# A nanobody against RNA polymerase subunit H

A tyrosine on a β-strand of the target, DNA-directed RNA polymerase subunit H, marks the site this nanobody faces. Its ring offers a flat surface for nonpolar side chains, and its hydroxyl can form hydrogen bonds. All structures here are computed, and each effect comes from comparing predicted interfaces, with nothing measured.

Target sequence: MRWKWLPYHEKLSMAQAKRELKALNIDIEELPLIKISDAVLIDMEERGVRIKVGDIIKISRNSKVAGEGYEYYRRVVL

Starting nanobody: QVQLQESGGGLVQAGGSLRLSCAAAGRTSNLKSMGWFRQAPGKEREFVGTMNLGGGTTYYADSVKGRFIISRDNAKNTVYLQMNSLKPEDTAVYYCAATLFGTVDAGAFNYWGQGTQVTVSS

The two are predicted to dock like this:
């Protein structure tokens, strides 16, 4: 599947992640997973963002073509 | 929290049709979309199509447009994949997947079935 653009990835603090997921009625244990070895996470670490197992990554994009979801979350695992 | 079970796979001749089912159980009220992926031997898993469970909007990979149709039965929490005009290239394990998010990004799909084999012979 080809994206029209690369989505933005950011690491959330655990407090912010819990707040945002509670607003969506989603438990952290329900999140889709991302391996710490994923190329996107490696790139984030090369740019100075420390990432560890258990961290919550927020994925978002800005699309003028409305109708697709803009945000989702993944939990870092080995 | 959500369990997905595919059924309906099998052997079919090229040009034929097959209908897959995916039954969802558990905490299904929060699901935003359900869909289908497939993986042929030696290849990466690829997107087939999804349905938004709120409004029923569907989205398909170019390779299956016009041949595959996703439908649902809300009373049974079941999504279907009707596969028509099957080609040997459609041979794969087909996976049902579901997401709590409103995106079609494969990384957002957090629930997966075990897969059902579809084999299309020439």
């Amino acid at each position: 599947m080809r994206w029209k653009w690369l989505p933005y990835h950011e690491k959330l603090s655990m407090a912010q992640a819990k707040r945002e997921l509670k607003a969506l009625n989603i438990d952290i244990e329900e999140l889709p997973l991302i391996k710490i070895s994923d190329a996107v996470l490696i790139d984030m670490e090369e740019r100075g963002v420390r990432i560890k197992v258990g961290d919550i990554i927020k994925i978002s994009r800005n699309s003028k073509v409305a109708g697709e979801g803009y945000e989702y979350y993944r939990r870092v695992v080995l | 929290q959500v369990q997905l079970q595919e059924s309906g796979g099998g052997l079919v001749q090229a040009g034929g049709s097959l209908r897959l089912s995916c039954a969802a159980a558990g905490r299904t009220s929060n699901l935003k979309s359900m869909g289908w992926f497939r993986q042929a031997p030696g290849k990466e898993r690829e997107f087939v199509g999804t349905m938004n469970l709120g409004g029923g909007t569907t989205y398909y990979a170019d390779s299956v447009k016009g041949r595959f149709i996703i439908s649902r039965d809300n009373a049974k929490n079941t999504v279907y994949l009707q596969m028509n005009s099957l080609k040997p290239e459609d041979t794969a394990v087909y996976y049902c997947a579901a997401t709590l998010f409103g995106t079609v990004d494969a990384g957002a799909f957090n629930y997966w079935g075990q897969g059902t084999q579809v084999t299309v012979s020439s």

Numbering runs sequentially along each chain rather than following an antibody convention.

That tyrosine is target Tyr72. In the starting model, the binder's CDR3 loop surrounds it with Phe101, Thr103, Asp105 and Ala108. Binder Phe101 also reaches a largely nonpolar patch made of target Ile26, Leu31, Pro32 and Tyr73, while binder Arg27 in CDR1 forms salt bridges with target Asp27 and Glu30. Each variant is made from, and compared with, the template, meaning the best design so far.

## CDR3 along the nonpolar patch and strand tyrosines

The variant p.Ala108Pro + p.Asn110Tyr is predicted to impair binding severely. In the template, binder Ala108 rests against target Tyr72, and binder Asn110 touches target Pro32 while hydrogen bonding to the backbone of target Glu30. The variant cannot be placed reliably, so its contacts are unknown. Proline may constrain the loop, or tyrosine may crowd it.

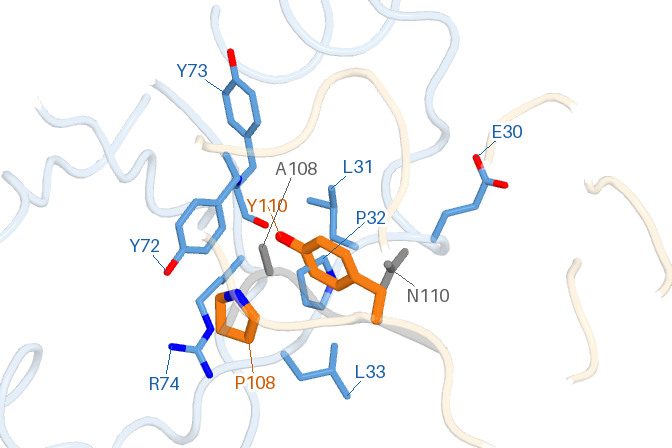
The mutations p.Ala108Pro + p.Asn110Tyr are laid onto the template's pose near target Glu30, Pro32 and Tyr72, with old side chains gray, new ones orange and target residues blue. These views use one predicted model apiece and draw its polar contacts as dashes; the description keeps to bonds found in a majority of the models.

The pair p.Gly102Phe + p.Thr103Ala is predicted to improve binding and becomes the template. Binder Gly102 grazes target Glu68 and Gly69, whereas Phe102 brushes target Tyr70. Binder position 103 moves its contact from target Tyr72 to Tyr70. Elsewhere, binder Phe47 and Tyr59 gain contact with target Val65, and Tyr59 also reaches target Ala66. The benefit may come from this broader footprint, though neither mutation can be credited alone.

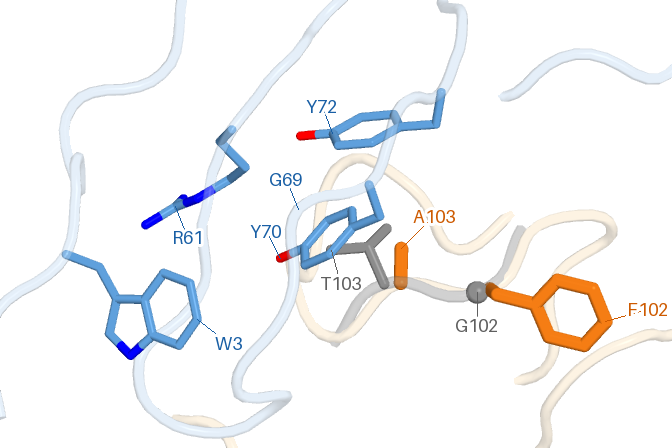
The mutations p.Gly102Phe + p.Thr103Ala appear with target Arg61, Gly69, Tyr70 and Tyr72.

With p.Leu100Val + p.Phe101Ile, binding is predicted to be greatly impaired. Binder Val100 keeps leucine's contact with target Glu30 but loses target Ile26. Binder Ile101 still meets target Ile26 and Tyr72 but gives up Leu31, Pro32 and Tyr73. These smaller, β-branched side chains probably cannot span the patch. Binder Asp105 also loses its hydrogen bond to target Tyr72, and gains elsewhere, including a salt bridge from binder Asp62 to target Lys64, do not compensate.

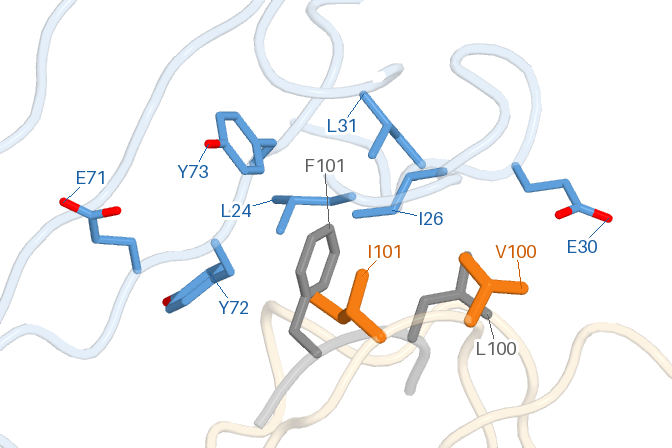
The mutations p.Leu100Val + p.Phe101Ile are shown with target Ile26, Glu30, Leu31 and Tyr72.

Combining p.Phe101Trp + p.Phe109Asp is predicted to impair binding sharply. Binder Phe101 covers the patch in the template, while binder Phe109 only skims target Pro32. No dependable arrangement emerges for the variant. The larger indole may fit poorly, or exchanging a ring for a charge at 109 may unsettle the base of the loop.

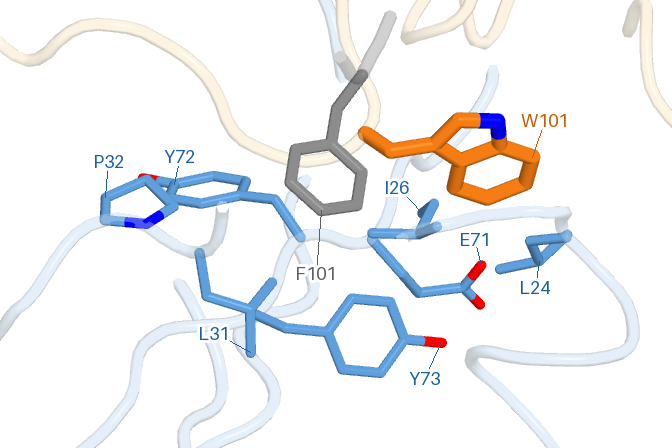
The mutation p.Phe101Trp is shown among target Ile26, Leu31, Pro32, Tyr72 and Tyr73.

For p.Leu100Gly + p.Ala108Val, the prediction is heavily impaired binding. The template sets binder Leu100 against target Ile26 and Glu30, and binder Ala108 against target Tyr72. The variant's placement is too uncertain to give contacts. Glycine removes a nonpolar side chain and adds flexibility, while valine adds bulk, and either could be responsible.

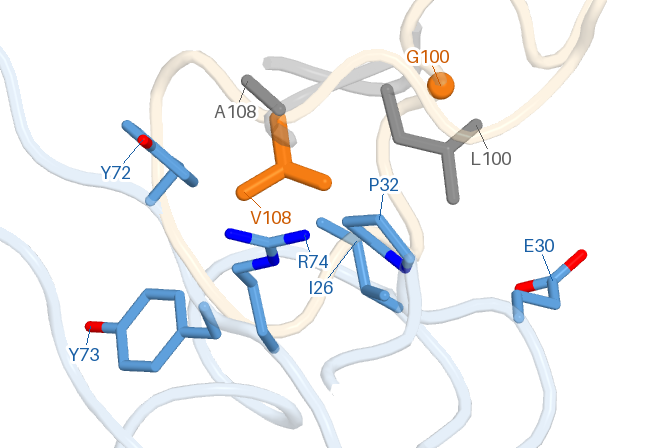
The mutations p.Leu100Gly + p.Ala108Val are overlaid on the template's pose beside target Ile26, Glu30 and Tyr72.

## Around target Arg74 and Tyr70

The variant p.Gly107Tyr + p.Tyr111Ala is predicted to leave binding about the same, and the template stays. Binder Gly107 makes a backbone hydrogen bond to target Arg74, whereas Tyr107 lies against target Tyr72 and Arg74. Binder Ala111 drops a faint contact with target Glu30, and binder Asp105 loses its hydrogen bond to target Tyr70. The new ring contacts may roughly offset these losses.

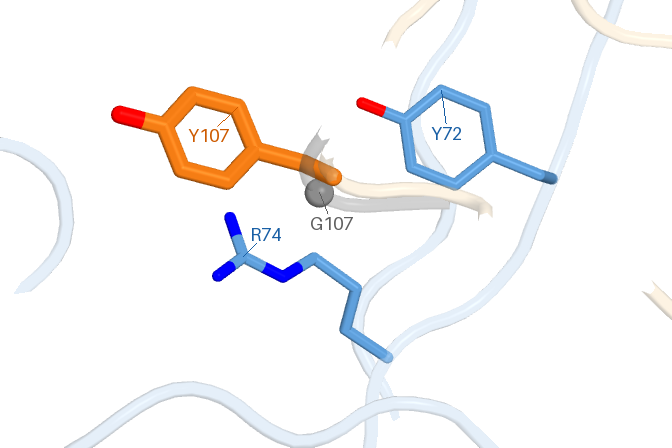
The mutation p.Gly107Tyr is drawn beside target Tyr72 and Arg74.

Introducing p.Phe102Leu + p.Gly107Thr is predicted to impair binding. Binder Leu102 stays as marginal to target Tyr70 as phenylalanine. Binder Thr107 hydrogen bonds to target Tyr72 and touches target Arg74, but lacks glycine's backbone bond to that arginine. Binder Asp105 also stops resting against target Tyr70, which suggests a less favorable seating of the loop.

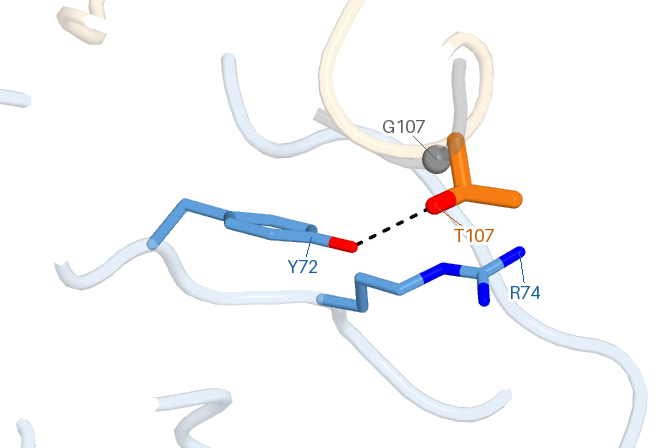
The mutation p.Gly107Thr appears with target Tyr72 and Arg74.

The pair p.Leu100Thr + p.Phe102Gln is predicted to impair binding. Where binder Leu100 meets target Ile26 and Glu30, threonine merely grazes Ile26. Binder Gln102 lightly touches target Glu68 and Tyr70. Binder Tyr111 gains a hydrogen bond to target Glu30, but binder Phe47, Tyr59 and Val104 lose contacts with target Val65, Ala66 and Tyr70, respectively. A short, polar side chain at 100 is plausibly a poor partner for the target's isoleucine.

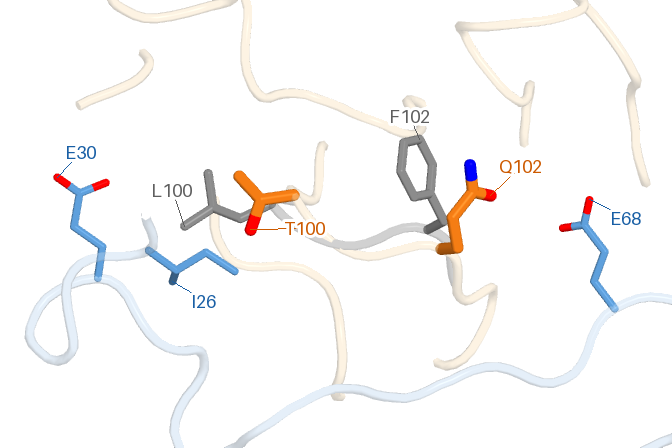
The mutations p.Leu100Thr + p.Phe102Gln are shown with target Ile26, Glu30 and Glu68.

## The surface around target Tyr72

With p.Phe101Asn + p.Asp105Asn, binding is predicted to be severely impaired. In the template, binder Asp105 forms a salt bridge with target Arg61 and hydrogen bonds with target Tyr70 and Tyr72. The variant removes both that charge and the binder ring covering the patch, and it yields no trustworthy pose. Either loss could account for the result.

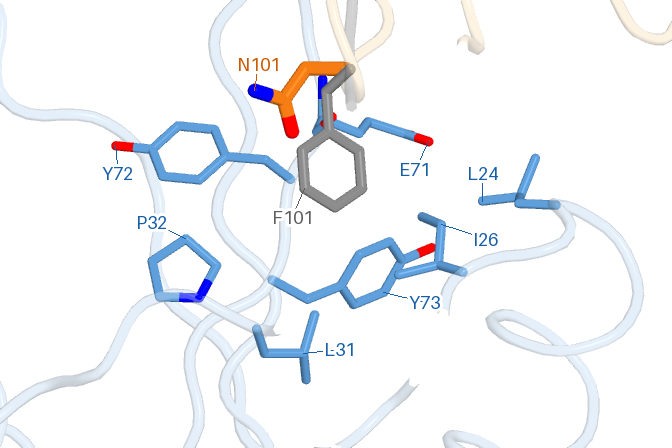
The mutation p.Phe101Asn is drawn with target Ile26, Leu31, Pro32, Tyr72 and Tyr73.

The variant p.Phe101Trp + p.Gly107Asp + p.Asn110Tyr is predicted to impair binding greatly. Binder Trp101 keeps phenylalanine's partners, binder Asp107 adds a salt bridge to target Arg74, and binder Tyr110 spreads over target Glu30, Leu31 and Pro32. However, Asp107 now touches and hydrogen bonds to target Tyr72, while binder Asp105 loses both interactions. Competition for the tyrosine or crowding may contribute, but the contacts do not readily explain so large a decline.

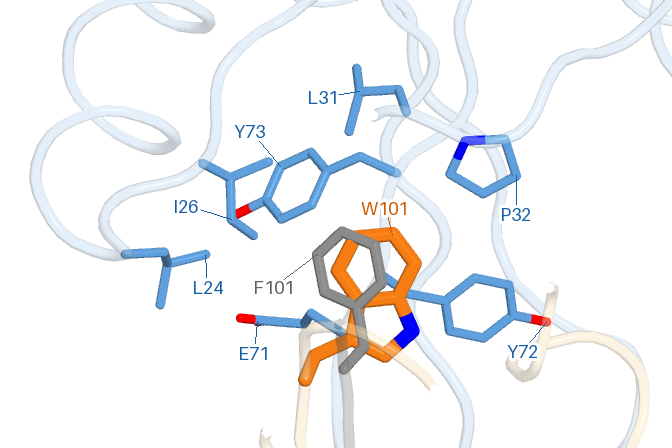
The mutation p.Phe101Trp appears beside target Ile26, Leu31, Pro32, Tyr72 and Tyr73.

Together, p.Ala103Met + p.Ala108Ser are predicted to impair binding. Binder Met103 extends beyond alanine's partner, target Tyr70, to target Pro7, Arg61, Glu71 and Tyr72. Binder Ser108 stays against target Tyr72. The nanobody shifts, and its Phe47 and Tyr59 lose their contacts in the target's Val65–Ala66 segment. The long methionine may gain local contact at the expense of the wider fit.

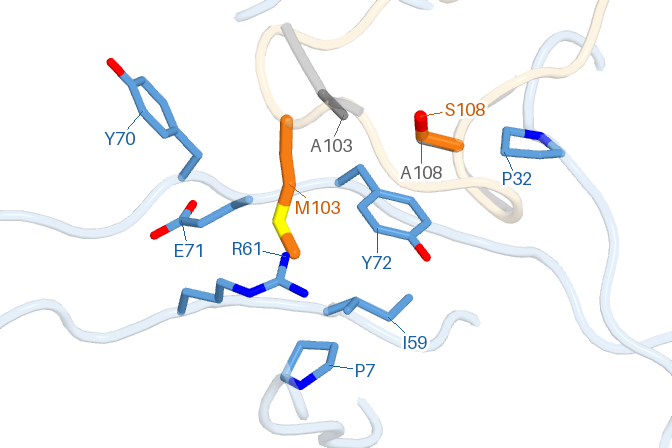
The mutations p.Ala103Met + p.Ala108Ser are shown with target Pro7, Arg61, Tyr70 and Tyr72.

For p.Phe101Tyr + p.Phe102Tyr + p.Asn110Ser, the prediction is strongly impaired binding. Binder Tyr101 gains a hydrogen bond to the backbone of target Tyr73 but loses target Leu31. Binder Tyr102 still only skims target Tyr70, and binder Ser110 keeps the bond to target Glu30 while leaving target Pro32. The hydrogen bond from binder Asp105 to target Tyr72 disappears too. A hydroxyl may be costly to bury in the nonpolar patch, although this variant does not isolate that effect.

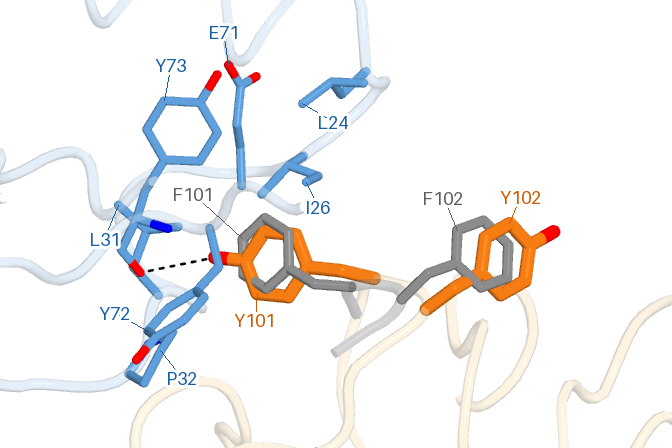
The mutations p.Phe101Tyr + p.Phe102Tyr are drawn with target Ile26, Leu31, Tyr72 and Tyr73.

## The rim at target Pro32 and the outlying binder loops

The pair p.Ala106Met + p.Asn110Ala is predicted to improve binding and is carried forward as the template. Neither residue at binder position 106 makes a lasting target contact. Binder Ala110 stays against target Pro32 without asparagine's hydrogen bond to the target Glu30 backbone, so that bond appears dispensable. Binder Ala103 gains target Tyr72, while binder Phe47 leaves target Val65 and binder Asp105 fits less closely against target Arg61. A compact methyl group may suit the proline ring, but an indirect effect of Met106 is also possible.

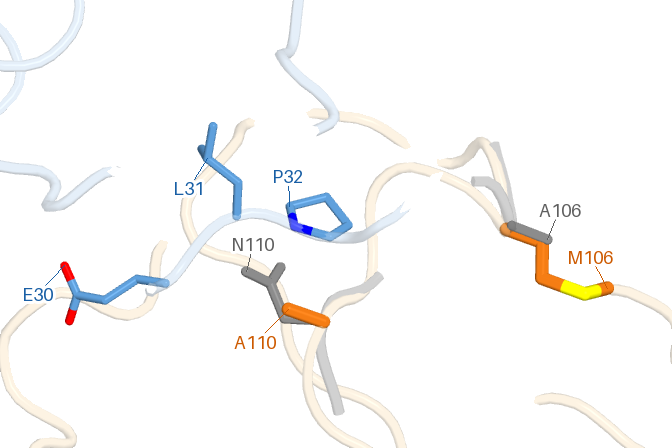
The mutations p.Ala106Met + p.Asn110Ala appear with target Glu30, Leu31 and Pro32.

With p.Met34Arg + p.Gly55Ser, predicted binding is essentially unchanged, and the template stands. These binder positions, in CDR1 and CDR2, have no persistent target contact before or after. Small gains elsewhere, including a backbone hydrogen bond from binder Val104 to target Tyr70, bring no clear benefit.

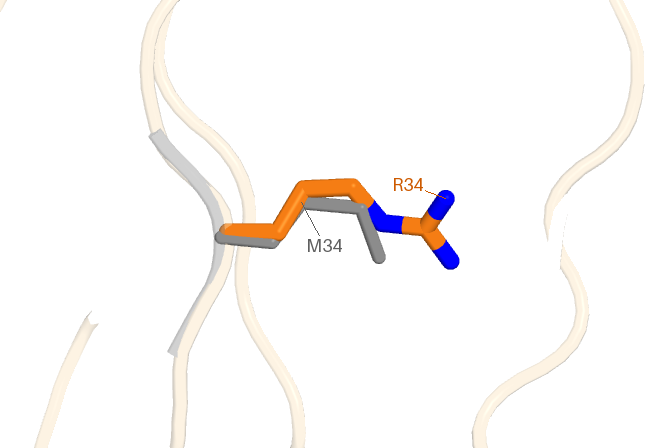
The mutation p.Met34Arg is shown with no target residue near enough to draw.

Combining p.Gly107Tyr + p.Ala110Leu is predicted to impair binding. Binder Tyr107 again trades the backbone bond to target Arg74 for contact with target Tyr72 and Arg74, and binder Asp105 again loses its bond to target Tyr70. Binder Leu110 meets target Glu30 instead of Pro32, and binder Ala103 leaves target Tyr72. Since Tyr107 is tolerated in an earlier variant, leucine's bulk is the likelier cause, though the backgrounds differ.

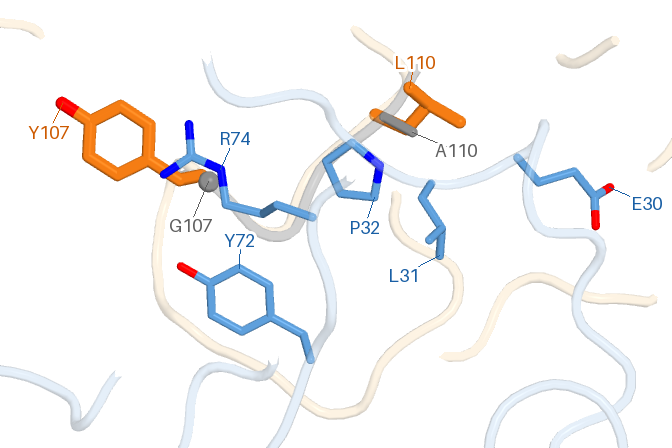
The mutations p.Gly107Tyr + p.Ala110Leu are drawn with target Glu30, Pro32, Tyr72 and Arg74.

## CDR1, CDR2 and the base of CDR3

The variant p.Ser33Thr + p.Met34Arg + p.Thr57Ile is predicted to have little effect on binding and is not kept. None of these binder positions engages the target steadily with either side chain, which may explain their tolerance.

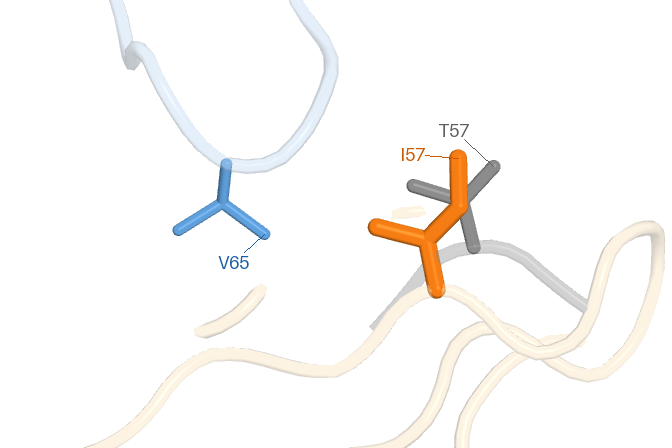
The mutation p.Thr57Ile is shown near target Val65.

For p.Ser33Thr + p.Met34Arg, predicted binding stays level, so the template is retained. Both binder residues remain without a stable target partner. Binder Asp105 settles closer against target Arg61, apparently too small a change to matter.

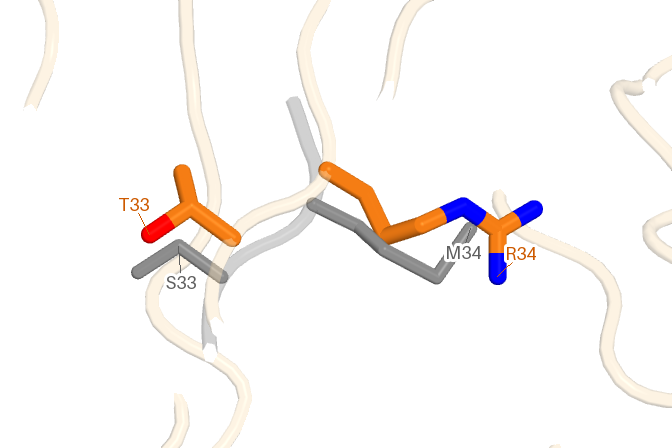
The mutations p.Ser33Thr + p.Met34Arg appear with no target residue within drawing distance.

The variant p.Gly55Ser + p.Thr57Ile + p.Thr99Ser is predicted to improve binding and becomes the template. None of the old or new residues holds a target contact, so the effect seems indirect. Binder Phe102 now rests against target Tyr70, binder Val104 makes a backbone hydrogen bond to it, and binder Asp105 lies closer against target Arg61. Ser55 and Ile57 each occur in neutral variants, so Ser99 may be adjusting CDR3, but it is never tested alone and the combination could matter.

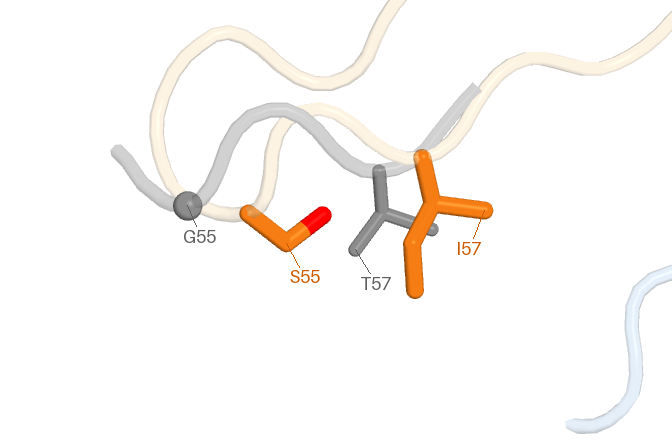
The mutations p.Gly55Ser + p.Thr57Ile are shown with no target residue close enough to include.

## The whole interface

The resulting template is the best design overall and is predicted to improve binding greatly over the start. It carries p.Gly55Ser + p.Thr57Ile + p.Thr99Ser + p.Gly102Phe + p.Thr103Ala + p.Ala106Met + p.Asn110Ala, and its interface is modelled with confidence.

Final nanobody: QVQLQESGGGLVQAGGSLRLSCAAAGRTSNLKSMGWFRQAPGKEREFVGTMNLGSGITYYADSVKGRFIISRDNAKNTVYLQMNSLKPEDTAVYYCAASLFFAVDMGAFAYWGQGTQVTVSS

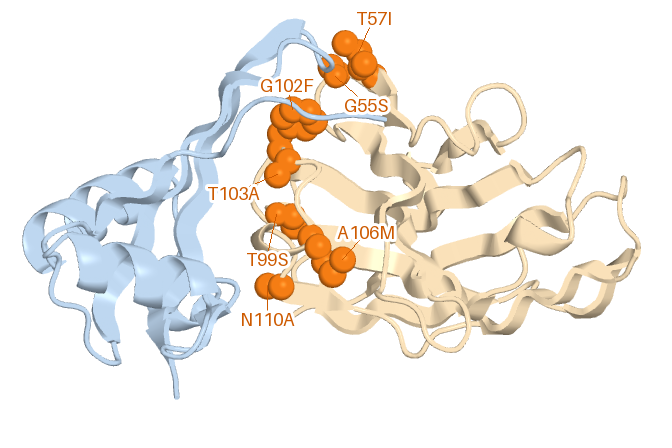
The whole final complex shows the target in pale blue and the binder in pale orange, with side chains that differ from the start as orange spheres.

Because mutations always come in groups here, the preferences at single positions are inferences. The predictions favor a nonpolar core, with binder Leu100 against target Ile26 and Glu30, and binder Phe101 spanning target Ile26, Leu31, Pro32, Tyr72 and Tyr73. Every variant that replaces either residue is predicted to impair binding, even with another aromatic at 101. Beside this core they favor an acidic binder Asp105, linking target Arg61, Tyr70 and Tyr72.

Binder Phe102, Ala103 and Val104 supply nonpolar cover for target Tyr70. Small residues suit the other close approaches, with binder Gly107 at target Arg74, binder Ala108 at target Tyr72 and binder Ala110 at target Pro32, although tyrosine at 107 can be tolerated. At the edges, binder Arg27 pairs with target Glu30, and binder Tyr59 meets target Ala66.

The predictions argue against shortening binder position 100, changing the size or polarity of 101, adding bulk at 103, 108 or 110, and disturbing the hydrogen bond from binder Asp105 to target Tyr72. Extra local contacts are not enough on their own, and the favored designs keep the CDR3 core seated across the patch and the strand tyrosines.